Q: What surface of ATP synthase subunit delta from Hyphomicrobiales does this minibinder cover?

A: At the start, binder helices 1 and 3 cover a leucine-rich helix near the target's C-terminus, and helix 3 also meets a patch from the target's N-terminal half. Every structure and binding effect here is computed, not measured.

Q: The target sequence is: MATSSSPVSGVAERYAQSLFELARDEGSLETVERELVQFQSLIEENADFRRLVESPAFSSDVQLQAIDAIVAATGPTPLVGNFLKVVAGNRRLFALPAIVRGFREMAAAHRGEVEAEVVSAHPLTDEQRRELADALGNYTHKSVTMRESVDPSLLGGLVVRIGSRQVDTSLRTKLSSLKLALKEVG

The starting binder is: SEAMMRRENKESLEDLEEIIEMLKEKMKKEGIDSKEIKRKLREYAREVKALQRELAAGGNLAEIRIMISLTFNKLIELEKELRRKIQVHARKNQ

Modelled complex:
């Protein structure tokens, strides 16, 4: 999703980012995306639900009651069900179509990236790094991000592990990282 | 477990409070006087306190966790905005 100065776009991106991070942490990205697509289809196919989502005439209490009923009837995973309740409770239900689009873009980007773990006996030179990145990109046909480490016990050469292994960036870890960044001598 | 999630939510909210105070101190240290950033910091502080009250009142733990994530992402955006203003401020003082 491109950066935008629009208040609606920024709000939707924030909600989508939070849902994406939580779904990634649970390993439920595919399930969450599927369920969001189902709710997007409901908006497109059901005029009453579309009005509920898009009309400024409904109070957040009315929207929340309707969302509770829909969640009970459709039975989504708890993350999605609770997320919809939060969106409605925060008066952001109008942004749901944009939130779904943002989430899907983030999920698609996540699927199109791979991380390659590269372990070498000695630090890679800039030239070696470029050559390896080019080779991995050609081999995978994907955008490759390299995570380098040095293991002097290697008898030479490289160990390359390519996979969609998701780095666990739990909320606690992110909070700790931000606190550390704020303590950085500026 | 419910007990674990409640504890994690409590600790995360304490972390959010600390981050807000650290941002205020960074503004002061760097000489940044932005009415907009100060207003957002007050708003986010109120959000954290409201979530702390909901947690203490036995509110829905999963919903609180989602709201913590939302507030965290707002603080990330605000930290980036502050960093940009510090860079601009540093150039003007050269």
């Amino acid at each position: 999703m491109a950066t935008s100065s629009s208040p609606v776009s920024g709000v939707a991106e924030r909600y989508a980012q939070s849902l994406f991070e939580l779904a990634r942490d649970e390993g439920s990205l595919e399930t969450v995306e599927r369920e969001l697509v189902q709710f997007q289809s409901l908006i497109e196919e059901n005029a009453d639900f579309r009005r509920l989502v898009e009309s400024p005439a409904f109070s957040s209490d009315v929207q929340l009651q309707a969302i509770d009923a829909i969640v009970a009837a459709t039975g989504p995973t708890p993350l999605v069900g609770n997320f919809l309740k939060v969106v409605a409770g925060n008066r952001r239900l109008f942004a749901l179509p944009a939130i779904v689009r943002g989430f899907r873009e983030m999920a698609a980007a996540h699927r199109g990236e791979v991380e390659a773990e590269v372990v070498s006996a000695h630090p890679l030179t800039d030239e070696q790094r470029r050559e390896l990145a080019d080779a991995l990109g050609n081999y995978t046909h994907k955008s490759v991000t390299m995570r380098e480490s040095v293991d002097p016990s290697l008898l030479g050469g490289l160990v390359v592990r390519i996979g969609s292994r998701q780095v666990d960036t739990s909320l606690r870890t992110k909070l700790s990282s931000l606190k550390l960044a704020l303590k950085e001598v500026g | 477990s419910e007990a674990m999630m409640r504890r994690e939510n409590k600790e995360s909210l304490e972390d959010l409070e600390e981050i807000i105070e650290m941002l205020k101190e960074k503004m002061k240290k760097e000489g940044i006087d932005s009415k907009e950033i100060k207003r957002k910091l007050r708003e986010y502080a109120r959000e954290v306190k409201a979530l702390q009250r909901e947690l203490a009142a036995g509110g829905n733990l999963a919903e609180i966790r989602i709201m913590i994530s939302l507030t965290f992402n707002k603080l990330i955006e605000l930290e980036k905005e502050l960093r940009r203003k510090i860079q601009v401020h540093a150039r003007k003082n050269q």

Each round mutates the parent, the best binder so far. How do E to V at position 63 and I to L at position 66 look for binding?

A: Poor; predicted binding deteriorates. In helix 3, binder E63 touches target N82 and V86, while I66 nestles among target L22, L79, F83 and V86. The variant has no reliable pose, and neither mutation can be singled out.

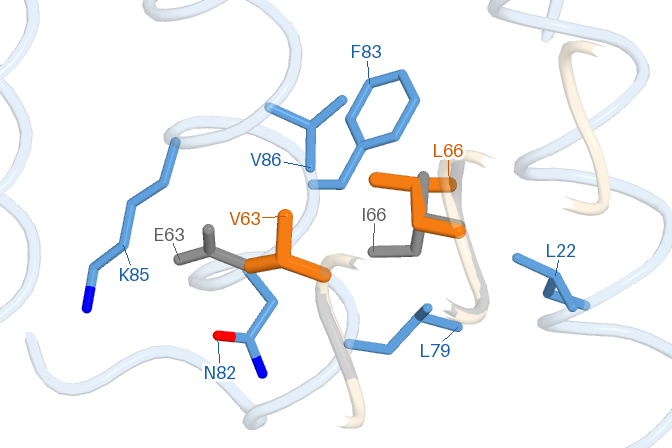
E to V at position 63 and I to L at position 66 on the parent's pose, old side chains gray, new orange, and target L22, N82, F83 and V86 blue. Each close-up shows one of several predicted models, with close polar atoms joined by dashes; the text goes by what most predictions agree on, which may be fewer bonds.

Q: In which direction does N to R at position 73 push binding?

A: Upward in the prediction, making this the parent. Asparagine hydrogen-bonds to target S18 and E21; arginine lies against target R14 and Q17 and forms a salt bridge with E21. That pairing plausibly outweighs repulsion from nearby target K174.

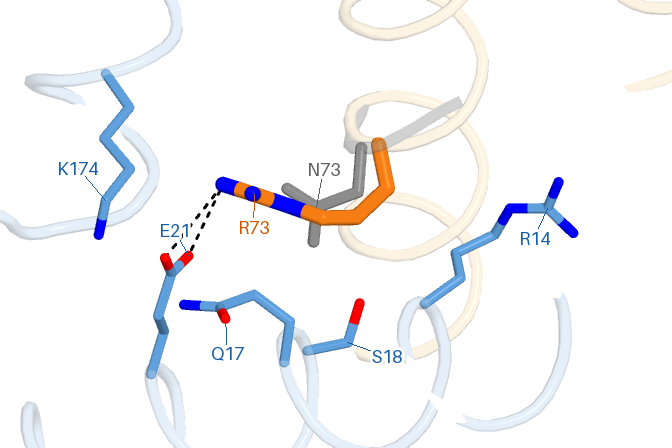
N to R at position 73, with target R14, Q17, E21 and K174.

Q: Do M to I at position 22 and L to N at position 70 strengthen binding?

A: No, predicted binding gets far weaker, and placement becomes uncertain. Binder M22, in helix 1, rests on target K179, L182 and K183, and binder L70 on target R14, Y15 and S18. Either mutation could spoil that packing.

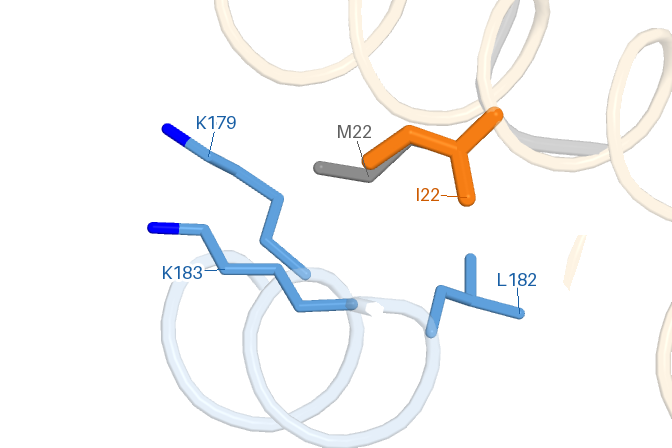
M to I at position 22 on the parent's pose, with target K179, L182 and K183.

Q: With L to F at position 70, does the variant bind more tightly than the parent?

A: No; computed binding is far weaker, with no dependable pose. The rigid ring may not fit leucine's place against target Y15 and S18.

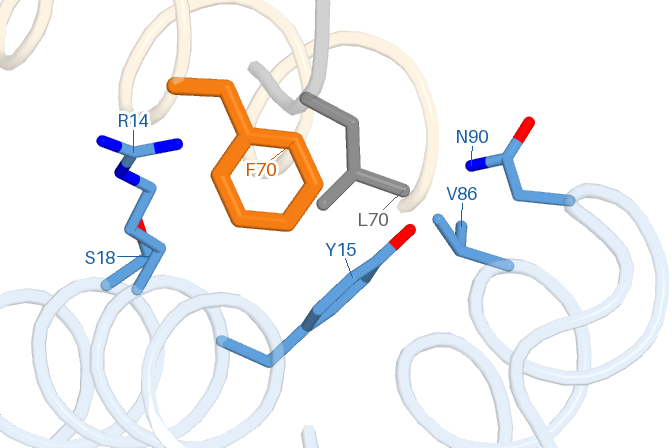
L to F at position 70, with target R14, Y15 and S18.

Q: Would the variant with S to N at position 12, F to L at position 72 and R to E at position 73 bind the target better or worse than the parent?

A: Far worse, as modelled, with the pose unresolved. Binder S12 only grazes the target, whereas F72 contacts target L171, K174, L175 and L178. Glutamate replacing arginine could repel target E21, though its effect is not isolated.

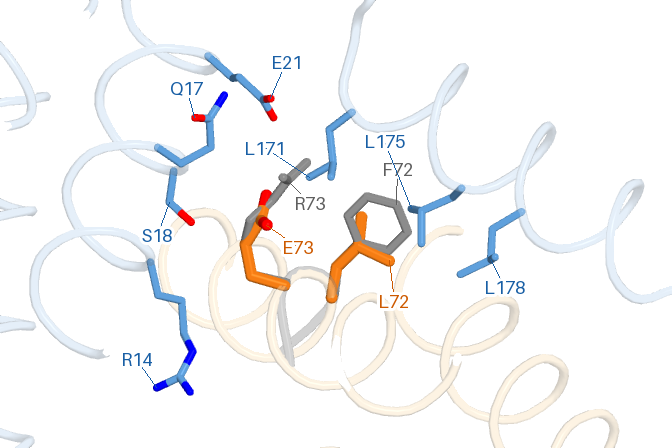
F to L at position 72 and R to E at position 73 on the parent's pose, with target E21, L171 and L175.

Q: How do K to Y at position 29 and L to H at position 70 look?

A: Very poor; predicted binding falls steeply, and no clear pose emerges. Binder K29 makes no lasting target contact, so suspicion falls on polar histidine replacing the packed leucine.

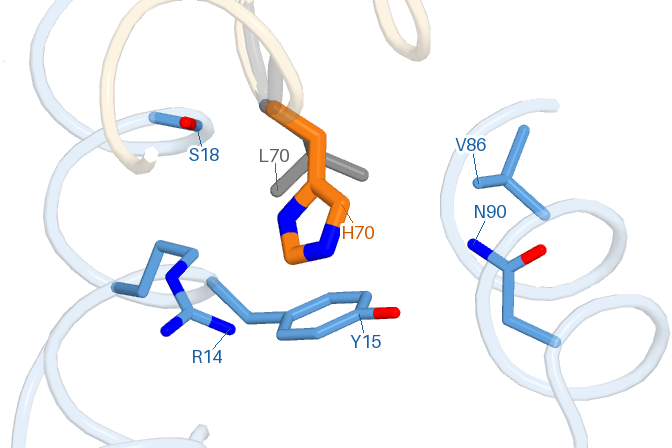
L to H at position 70 on the parent's pose, with target R14, Y15 and S18.

Q: Which way do I to L at position 19, I to Y at position 66 and R to N at position 73 push binding?

A: Sharply downward in the prediction, without a trustworthy pose. Binder I19 normally meets target L178, K179 and L182. Tyrosine may overcrowd the hydrophobic patch around target F83, and asparagine cannot keep the salt bridge to target E21.

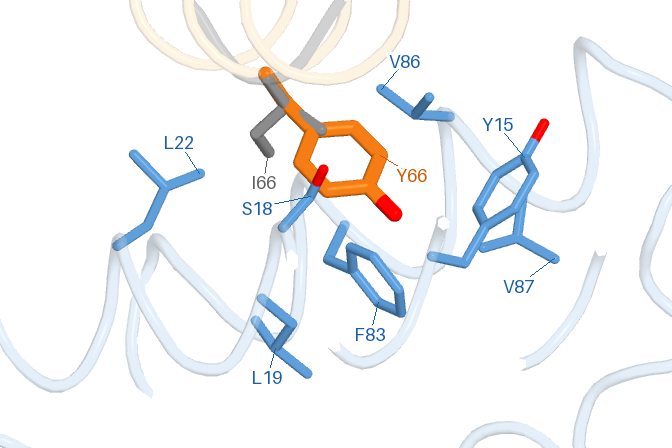
I to Y at position 66 on the parent's pose, with target L22, F83 and V86.

Q: Do E to K at position 54, E to I at position 63 and F to L at position 72 strengthen binding?

A: Yes, predicted binding strengthens, and this becomes the parent. The pose shifts. Position 54 in helix 2, previously without steady contact, gains a salt bridge to target E131. Position 63 leaves target N82 and V86 for Q128 and E131, while binder L72 keeps only target L175. Removing negative charges near E131 may help, but no mutation earns sole credit.

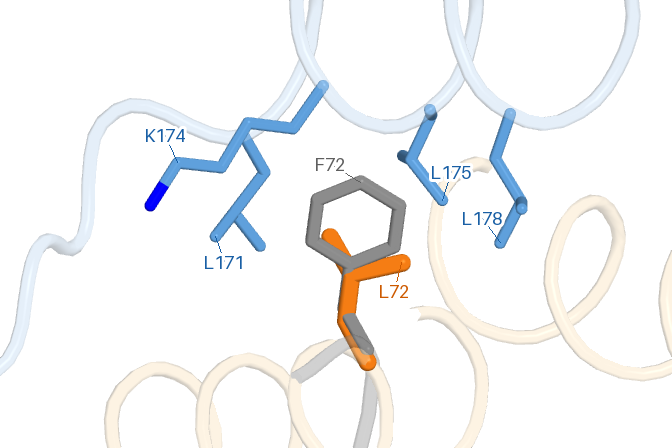
F to L at position 72, the old binder laid onto the new pose, with target L171, L175 and L178.

Q: With L to A at position 70 and E to Q at position 79, is binding tighter?

A: No; it is predicted to be far weaker, with no settled placement. In the shifted parent, binder L70 sits against target Y139 and V167, and binder E79 against target L178 and L182. Alanine probably leaves a gap, though glutamine may contribute.

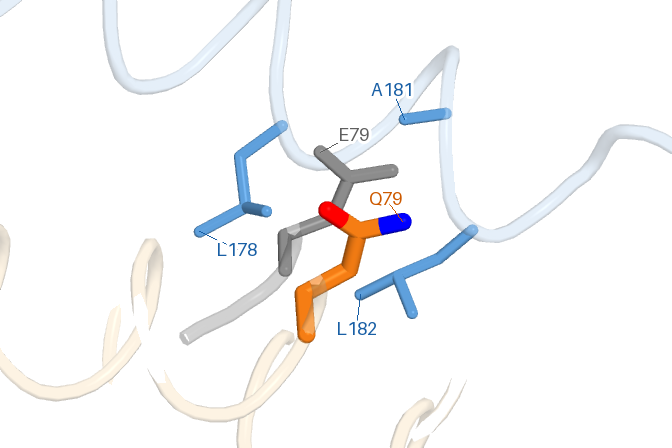
E to Q at position 79, with target L178, A181 and L182.

Q: Would the variant with R to Q at position 65 bind better or worse than the parent?

A: Neither; the prediction is about the same, so the parent stays. Glutamine still touches target T169 but loses arginine's hydrogen bond to that backbone and its contact with target L171. Binder I63 now reaches target L158, perhaps compensating.

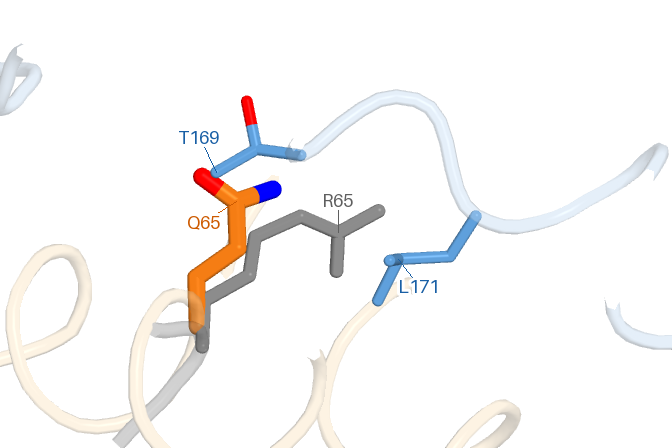
R to Q at position 65, with target T169 and L171.

Q: How does L to M at position 70 look?

A: Very poor; computed binding deteriorates greatly. Methionine keeps target Y139 but trades V167 for L136, and binder R73 loses its hydrogen bond to the backbone of target Q166. Leucine's shape seems to matter beyond its hydrophobicity.

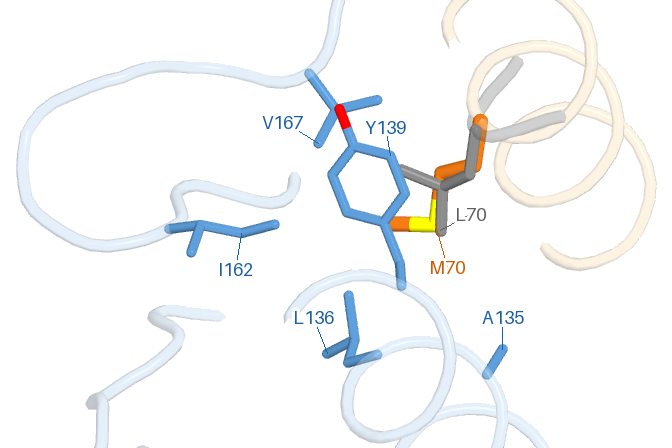
L to M at position 70, with target L136, Y139 and V167.

Q: Where does I to Y at position 19 push binding?

A: Nowhere; predicted binding stays about level, and the parent stands. Tyrosine keeps target L178 and K179 and adds L182, but binder E79 loses target L178 and L182, possibly cancelling the gain.

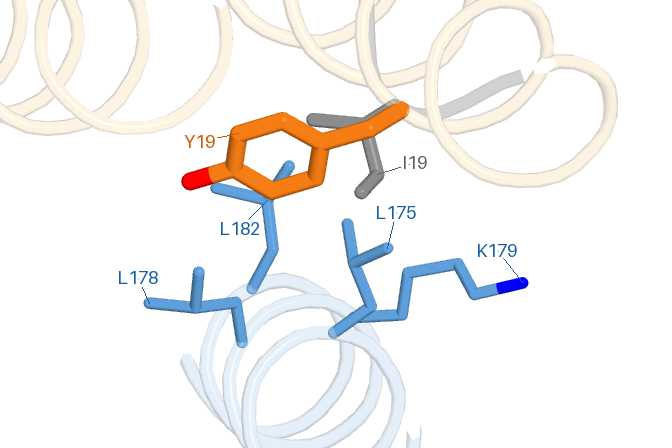
I to Y at position 19, with target L178, K179 and L182.

Q: Do A to E at position 62 and I to V at position 66 strengthen binding?

A: No, modelled binding weakens. Glutamate keeps alanine's contact with target L158 and hydrogen-bonds to the backbone of target G157. Valine retains target V160 but exchanges V167 and T169 for L158. Its shorter reach may be the cost, though the effects cannot be separated.

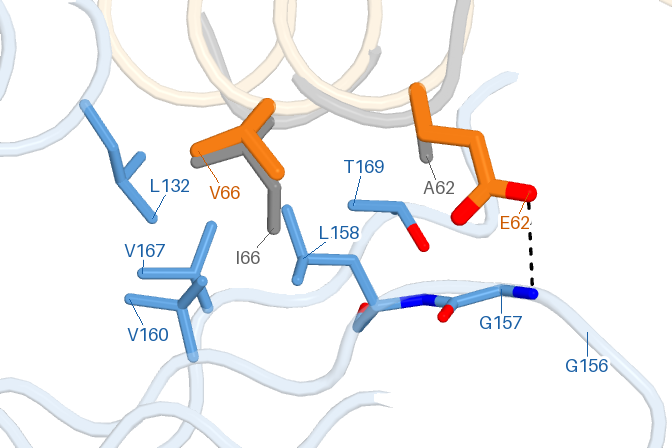
A to E at position 62 and I to V at position 66, with target G157, L158, V160 and V167.

Q: With L to V at position 72 and R to N at position 73, does the variant bind more tightly?

A: Yes, it is predicted to, and it becomes the parent. Valine touches target L171 and K174 as well as L175. Asparagine gives up arginine's contacts with target V167 and the Q166 backbone, but hydrogen-bonds to target Y139 and K174. Arginine's earlier advantage may have depended on target E21, which it no longer contacts after the shift.

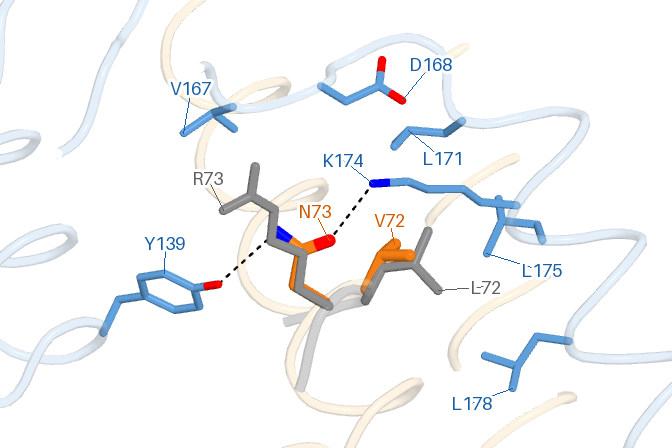
L to V at position 72 and R to N at position 73, with target Y139, L171, K174 and L175.

Q: With S to Q at position 69, would the variant bind the target better or worse than the parent?

A: Far worse, by prediction. Serine hydrogen-bonds to the backbone of target D168. Glutamine loses that bond and presses against target V167, D168 and L171, while binder K26 and R65 also lose hydrogen bonds to the target backbone. The new side chain is probably too large.

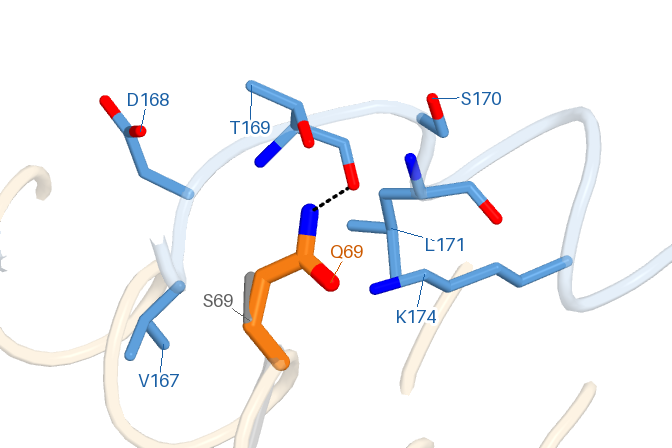
S to Q at position 69, with target V167, D168 and L171.

Q: How do I to L at position 19 and E to W at position 79 look?

A: Unremarkable, with predicted binding essentially unchanged. Leucine adds target L175 and tryptophan adds target A181 to their existing contacts. However, binder L16 loses target L175 and binder I76 loses target L178, suggesting packing is merely redistributed. The parent stays.

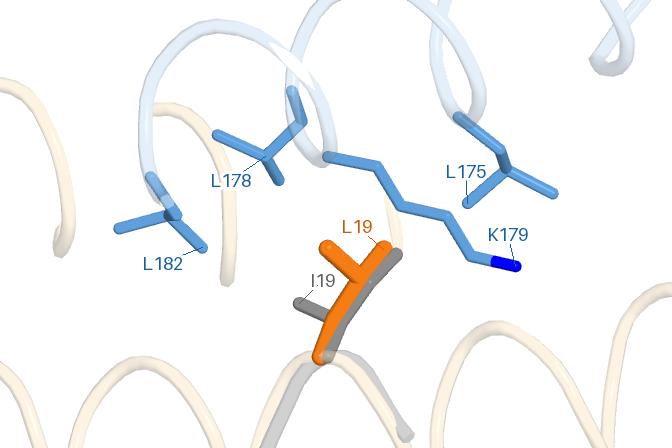
I to L at position 19, with target L175, L178 and K179.

Q: Which design is best overall?

A: The one carrying E to K at position 54, E to I at position 63 and F to V at position 72, predicted to bind far better than the start, with a confidently modelled interface: SEAMMRRENKESLEDLEEIIEMLKEKMKKEGIDSKEIKRKLREYAREVKALQRKLAAGGNLAIIRIMISLTVNKLIELEKELRRKIQVHARKNQ

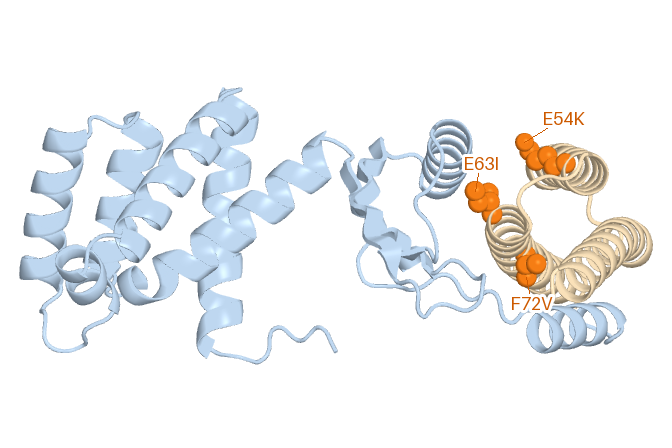
The final complex, target pale blue and binder pale orange, with side chains that differ from the start as orange spheres.

Q: What does this target want from a binder?

A: The predictions favor closely fitted aliphatic side chains on binder helix 3: I66 against target V160 and V167, L70 against target Y139, and V72 against target L171 and L175. Compact binder S69 and N73 supply hydrogen bonds. Binder K54 and I63 meet target E131, while helix 1 offers acidic D15 and E18 to target K179 and hydrophobic I19 and M22 to the neighboring leucines.

Binder positions 19 and 65 appear to tolerate some change. The predictions argue against bulk at position 69 and against replacing L70, even with methionine. I66 also seems worth keeping, although every loss there involves other mutations too.